Reshaping a nanobody against an Arm DNA-binding domain-containing protein

The starting design is a 118-residue nanobody (VHH) that lies against its target with CDR3, parts of CDR1 and CDR2, and several framework residues. The target is an Arm DNA-binding domain-containing protein from Pasteurellaceae, possibly just one domain of it. All structures and outcomes here are computed predictions, with no binding measurements behind them.

Target sequence: MGTKIIQPLTNTQVEKAKYITGNKAELNDGGGLFLQLYPSGSKIWRFRYNHPVKQKRTKLTIGNYPDFSIAQARAKREEFKALLAQYIDP

Starting nanobody: QVQLQESGGGLVQAGGSLRLSCAASGYTSSINAMGWYRQAPGKEREFVAAINRGGSPNYADSVKGRFTISRDNAKNTVYLQMNSLKPEDTAVYYCAALDLSGEPLFYWGQGTQVTVSS

Predicted structure:
């Protein structure tokens, strides 16, 4: 990530986020966690990482906001990072 | 931003042993785990062994009981002790280091050749 710093999302940012045609459809929380926005109004927590065998970015679905709060999504991120630390594909 | 240097490869007869080393340099404070993948000609790169910062190892089924991974945190170096080598272990062995400080990312060494003759 070089010099780029990702500021963590706030609950308010997540709650008020809306898909807008022409705008970026992702809110980045850092560490691979982001919220995907859809035209339908759906907001989906996802985790991305660089896959060691495929050598490309890979995404996993965590779950829908608000069923998964930002705290719950962050807990899943940490779970996936722990698996990756064992070189186990999450 | 992280550089990895493998050593210890070579030619060995079946049943023999080799010890691979991989030293990490650069921004190593962000490295959470280090390990080894290997790639034989015409095959996909496959996982061999890894060890996290806490010392917990993980092995591919094909090497369990024959290979042992260990880590010297002070030197940012991992070792792969390969015993009871078989011709099917012949491959280029790549050191891999996992950086979890941002979006998870693996750094790779240039590889070291291991050849096991019958």
């Amino acid at each position: 990530m070089g010099t780029k710093i990702i500021q963590p999302l706030t609950n308010t940012q997540v709650e008020k986020a809306k898909y807008i045609t022409g705008n970026k459809a992702e809110l980045n929380d850092g560490g691979g966690l982001f919220l995907q926005l859809y035209p339908s109004g759906s907001k989906i927590w996802r985790f991305r990482y660089n896959h060691p065998v495929k050598q490309k970015r890979t995404k996993l679905t965590i779950g829908n906001y608000p069923d998964f709060s930002i705290a719950q999504a962050r807990a899943k991120r940490e779970e996936f990072k722990a698996l990756l630390a064992q070189y186990i594909d999450p | 931003q992280v550089q990895l240097q493998e050593s210890g490869g070579g030619l060995v007869q079946a049943g023999g042993s080799l010890r691979l080393s991989c030293a990490a340099s650069g921004y190593t404070s962000s490295i959470n785990a280090m390990g080894w993948y290997r790639q034989a000609p015409g095959k996909e790169r496959e996982f061999v062994a890894a060890i996290n910062r806490g010392g917990s190892p993980n092995y591919a089924d094909s090497v369990k009981g024959r290979f042992t991974i260990s880590r010297d945190n002070a030197k940012n170096t991992v070792y792969l002790q390969m015993n009871s080598l078989k011709p099917e272990d012949t491959a280029v062995y790549y050191c891999a280091a996992l950086d979890l400080s941002g979006e998870p990312l693996f750094y790779w060494g240039q590889g070291t050749q291991v050849t096991v003759s019958s």

Numbering runs sequentially along each chain and follows no antibody scheme. In the starting model, the nanobody's A33, Y37, F47, A50 and F106 surround target Y87, while its Y37, F106 and W108 meet target P52. CDR3 also reaches a target strand at residues 47 to 50 and a helix bearing K81 and L84.

1. What does L98H+P104T, both in CDR3, do to the starting design? The variant is predicted to bind far worse. Originally L98 rests against target L84, and P104 fits against target F47, Y49 and L84 while its backbone hydrogen-bonds to target N50. The variant cannot be placed reliably on the target. Polar side chains may suit this hydrophobic patch poorly, though neither substitution is tested alone.

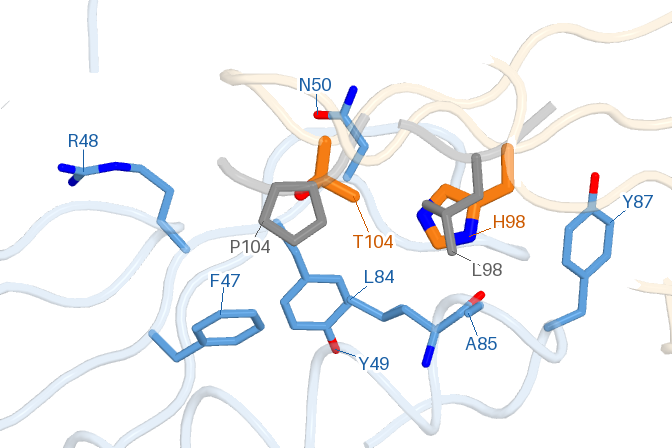
L98H+P104T is shown near target F47, Y49, N50 and L84, with old side chains in gray, new ones in orange and target residues in blue. In every panel, a dashed line is a polar contact in that particular model; the description keeps to bonds found in a majority of the models.

2. How does the CDR3 pair P104L+F106R compare with the start? Predicted binding is far worse, and no dependable complex emerges. Leucine lacks the ring with which P104 restrains the loop, and arginine brings a charge to where F106 lay against target P52 and Y87. Either change could be responsible.

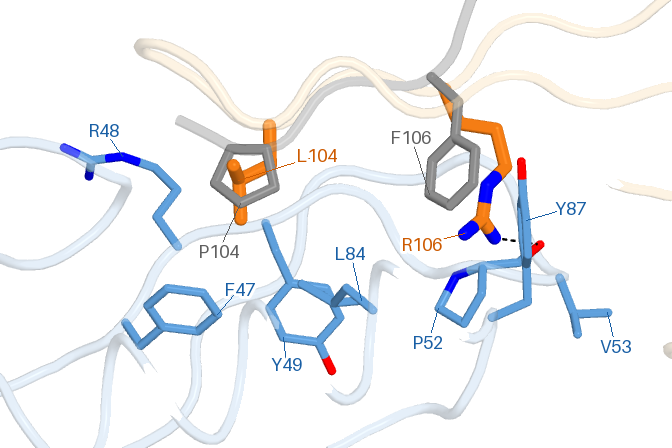
P104L+F106R is shown with target F47, Y49, P52, L84 and Y87.

3. What follows from A33S+L105R, in CDR1 and CDR3 respectively? This variant is predicted to bind better and becomes the current lead. S33 keeps alanine's contacts with target A85 and Y87 and adds a hydrogen bond to the A85 backbone. R105 only grazes target N50, against which leucine had rested, and the nanobody's P104 loses some hydrogen bonding to N50. These contacts alone do not reveal which substitution helps.

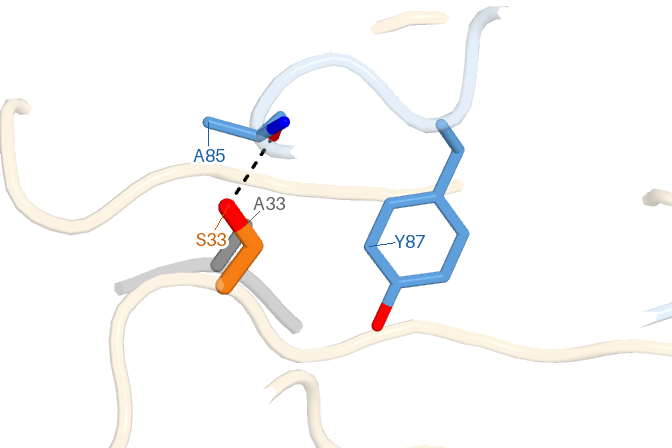
A33S is shown beside target A85 and Y87.

4. With that pair carried forward, what is the effect of L100I+G102K in CDR3? The prediction is for worse binding. I100 stays against target K81 and adds a backbone hydrogen bond to it, while K102 reaches target T3 where glycine had brushed G31 and G32. Elsewhere, backbone hydrogen bonds disappear from the nanobody's G35 and A96 to target Y87, and from its P104 to target N50. A branched residue or the loss of a flexible glycine may shift the loop.

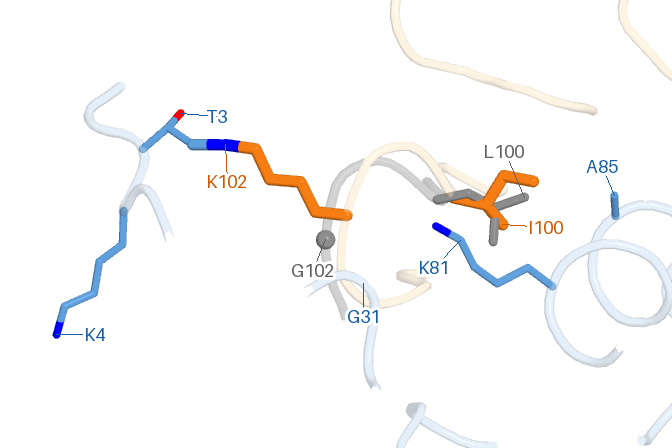
L100I+G102K appears with target T3, G31, K81 and A85.

5. What happens when S33A restores the original CDR1 residue? Predicted binding is about the same, and the current lead keeps its serine. Alanine gives up the hydrogen bond to the target A85 backbone but still meets Y87. Since this variant differs from the start only by L105R, the earlier gain probably comes from that substitution, although the contacts do not show why.

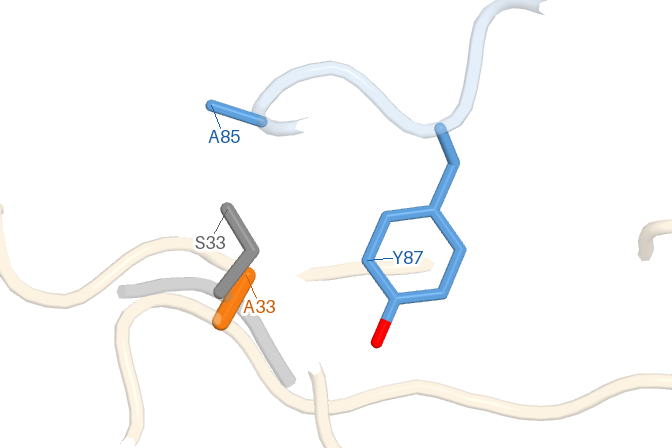
S33A is drawn next to target A85 and Y87.

6. How does E103Q, which removes a negative charge from CDR3, fare? It is predicted to bind about as well as the current lead. Glutamate forms salt bridges with target R48 and R57. Glutamine loses these but hydrogen-bonds to R48 and still lies against target G32 and R48. The backbone bond from the nanobody's P104 to target N50 also goes. A neutral polar side chain of similar shape appears sufficient here.

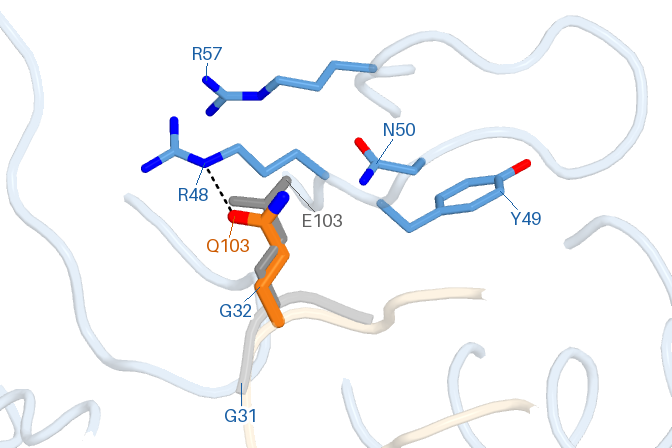
E103Q is shown among target G32, R48, N50 and R57.

7. What does S56N in CDR2 change? Expected binding hardly moves. Neither serine nor asparagine keeps up a contact with the target, so exchanging these small polar residues probably leaves the interface alone.

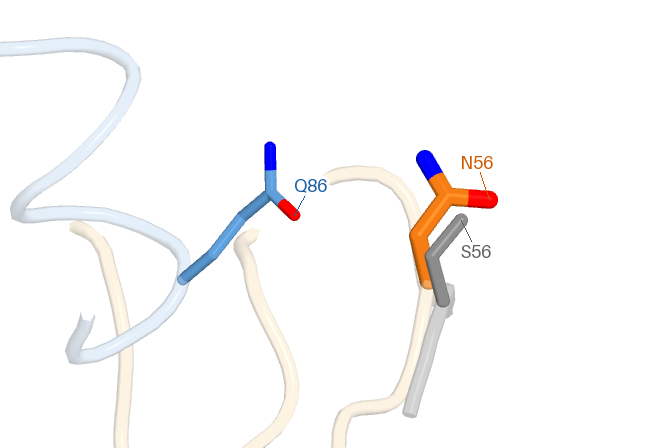
S56N is pictured with target Q86.

8. Where does N32M+S33V, in CDR1, stand against the current lead? It is predicted to bind worse. N32 skims target A85, whereas methionine finds no lasting contact. V33 still sits against target A85 and Y87 but lacks serine's hydrogen bonds, and the backbone bond from the nanobody's G35 to Y87 is lost. Because alanine is tolerated at 33, the missing hydroxyl is an unlikely cause. Valine's branched bulk or the methionine is more plausible.

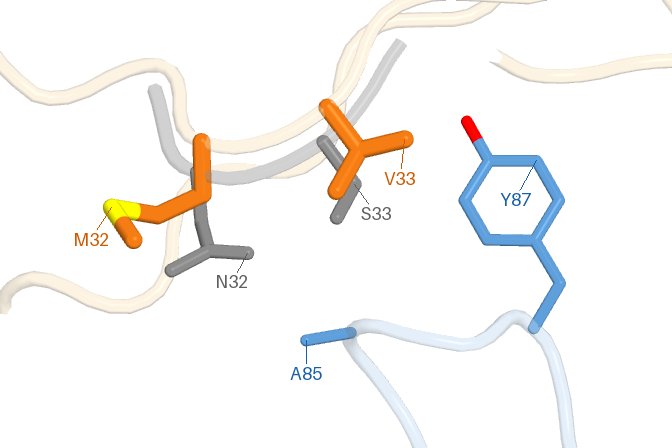
N32M+S33V is shown alongside target A85 and Y87.

9. What comes of placing an aromatic ring in CDR3 with E103F? Modelled binding gets worse. Phenylalanine lies along target R48, Y49, N50 and R57, but the salt bridges and the contact with target G32 are gone. Glutamine was tolerated without a charge, so the likely problem is a bulky ring that offers these arginines no hydrogen-bonding partner.

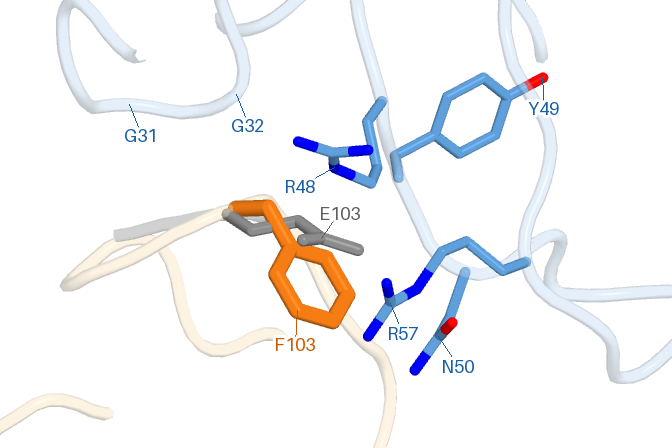
E103F appears with target G32, R48, Y49, N50 and R57.

10. How does the design respond to M34F in CDR1? Its predicted binding is essentially unchanged. Both side chains leave residue 34 only just in reach of target Y87, so the ring presumably has little to contribute. The backbone hydrogen bond from the nanobody's A96 to Y87 drops out at no evident cost.

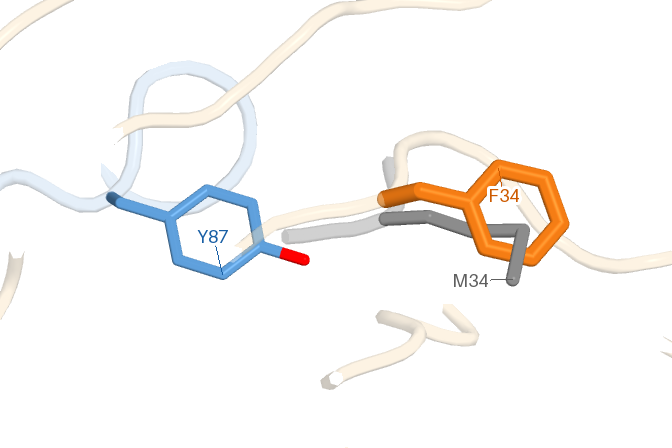
M34F is drawn with target Y87.

11. What if G35I gives a CDR1 glycine a side chain? The variant is predicted to bind much like the current lead. Isoleucine trades glycine's backbone hydrogen bond to target Y87 for packing against that residue. The nanobody's S33 rearranges its hydrogen bonding, its N58 gains contact with Y87, and its Y37 leaves target P52. The gains and losses seem to cancel.

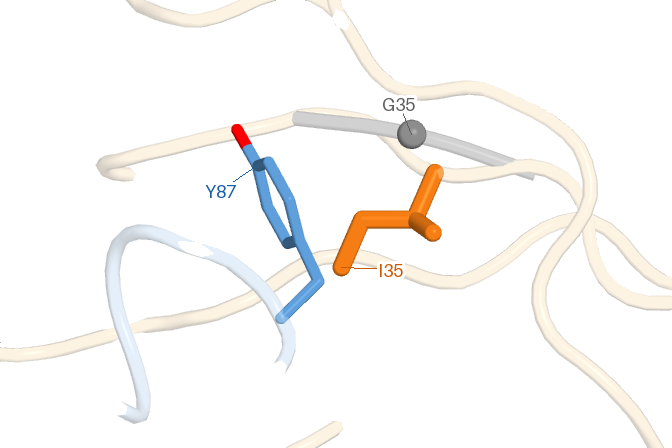
G35I is shown beside target Y87.

12. What is the result of S56A in CDR2? There is no appreciable change in predicted binding. Alanine, like serine, makes no persistent contact with the target, which suggests that the hydroxyl plays no part in the interface.

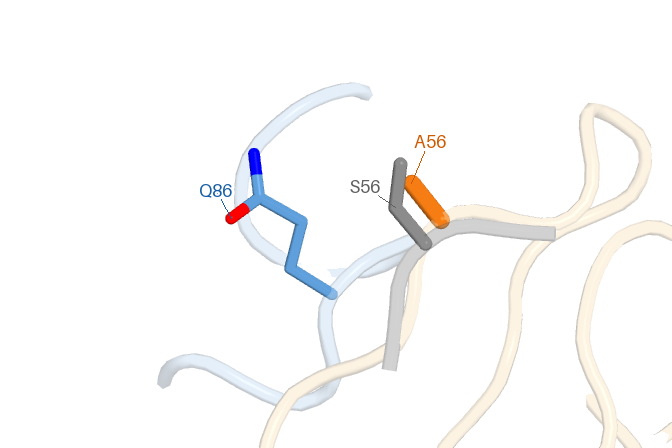
S56A appears with target Q86.

13. How does N32H in CDR1 compare? It comes out roughly level in predicted binding. Histidine settles against target A85, which asparagine only brushed. Meanwhile the nanobody's S33 exchanges its earlier hydrogen bonds for a different one to target Y87, and its G35 loses the backbone bond to Y87. Closer contact at one spot may be offset by changes next to it.

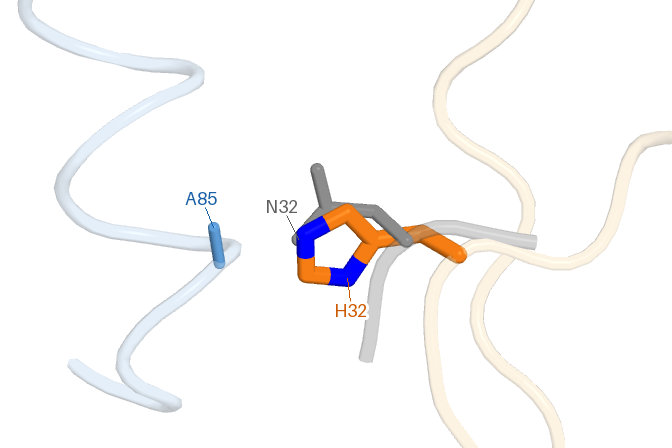
N32H is pictured next to target A85.

14. What does G102S+F106L do in CDR3? The variant is predicted to bind far worse, with no trustworthy placement on the target. In the current lead, G102 lightly meets target G31 and G32, and F106 lies against target P52 and Y87. Serine may restrict a turn that needs glycine, or leucine may fill the ring's space poorly. Both variants that replace G102 lose ground, but each carries a second substitution.

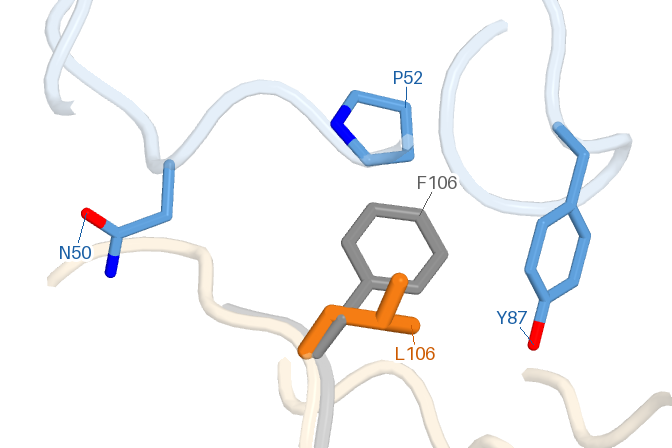
F106L is shown with target N50, P52 and Y87.

15. What about G35Q+F106M, spanning CDR1 and CDR3? Predicted binding holds about steady. M106 keeps the contact with target P52 but loses Y87, while Q35 leans against Y87 in place of glycine's backbone hydrogen bond. Among other shifts, the nanobody's L100 reaches target L84, its W108 reaches target Q55, and its S33 loses hydrogen bonds. An aromatic ring at 106 thus seems dispensable in this setting, perhaps because glutamine helps cover Y87.

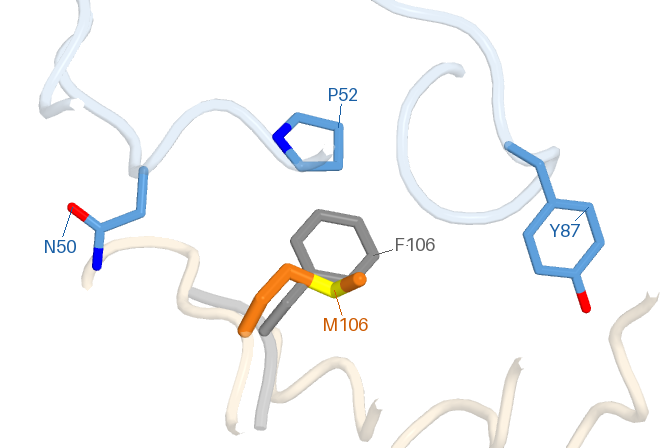
F106M is drawn with target N50, P52 and Y87.

16. What is the effect of N58V in CDR2? This variant is predicted to bind far better and takes over as the current lead. Asparagine hydrogen-bonds to the backbone of target Q86, whereas valine scarcely reaches that residue. The nanobody's S33 swaps its earlier hydrogen bonds for a new one to target Y87, its G35 loses the bond to Y87, and its R105 settles against target N50. Similar shifts occur in neutral variants, so the contacts do not explain the gain. One possibility is that valine, which favors β-strands, steadies this edge of the binding surface.

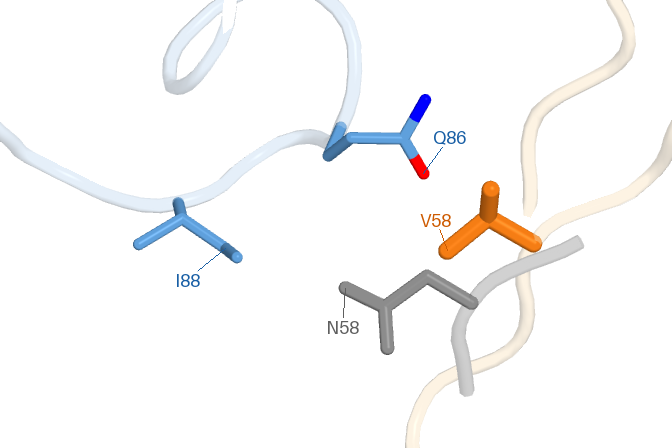
N58V appears with target Q86 and I88.

17. With V58 in place, what does S56T in CDR2 do? Binding is expected to stay about the same, and serine is retained. Threonine has no steady partner on the target, just as with serine, asparagine and alanine at this position.

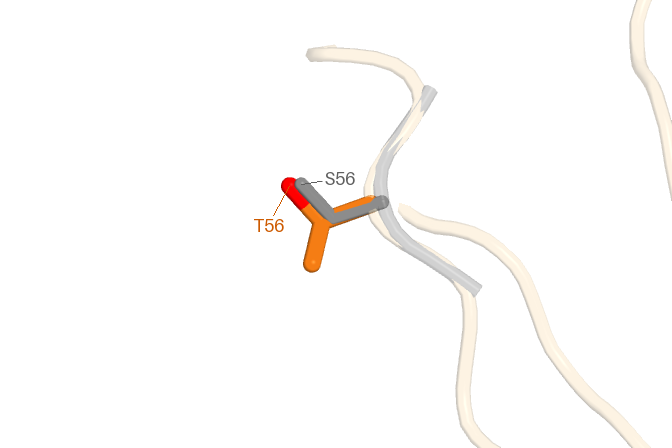
S56T is shown with no target residue near enough to draw.

The best design overall carries A33S+N58V+L105R. It is predicted to bind far better than the start, with moderate confidence in the modelled interface.

Final nanobody: QVQLQESGGGLVQAGGSLRLSCAASGYTSSINSMGWYRQAPGKEREFVAAINRGGSPVYADSVKGRFTISRDNAKNTVYLQMNSLKPEDTAVYYCAALDLSGEPRFYWGQGTQVTVSS

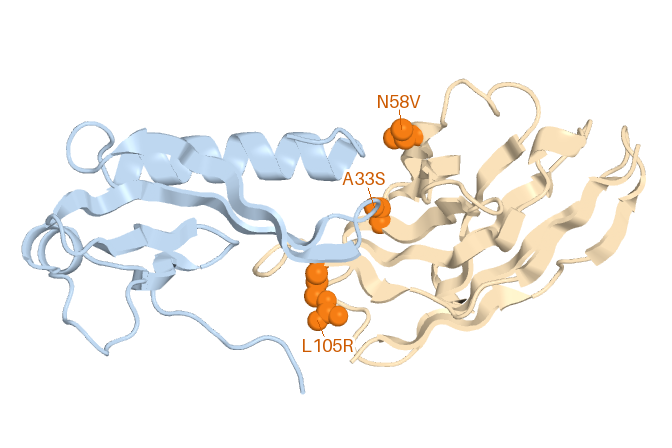
The whole final complex is shown with the target in pale blue, the nanobody in pale orange and the side chains of A33S+N58V+L105R as orange spheres.

The predictions favor a binder that encloses target Y87 and P52 with aromatic and nonpolar side chains, here the nanobody's Y37, F47, A50, L98, F106 and W108. Methionine can serve at 106, at least alongside Q35. In CDR3, the favored design keeps P104 against target F47, Y49 and L84, with a polar residue at 103, glutamate or glutamine, facing target R48. Valine at binder position 58 gives the clearest predicted gain, and arginine at 105 probably helps. Small residues, serine or alanine, suit position 33, while 56 accepts every small residue tried.

The predictions disfavor phenylalanine at binder position 103. On the weaker evidence of paired substitutions, they also argue against replacing G102 or P104, and for caution with M32, V33, H98, I100, and arginine or leucine at 106.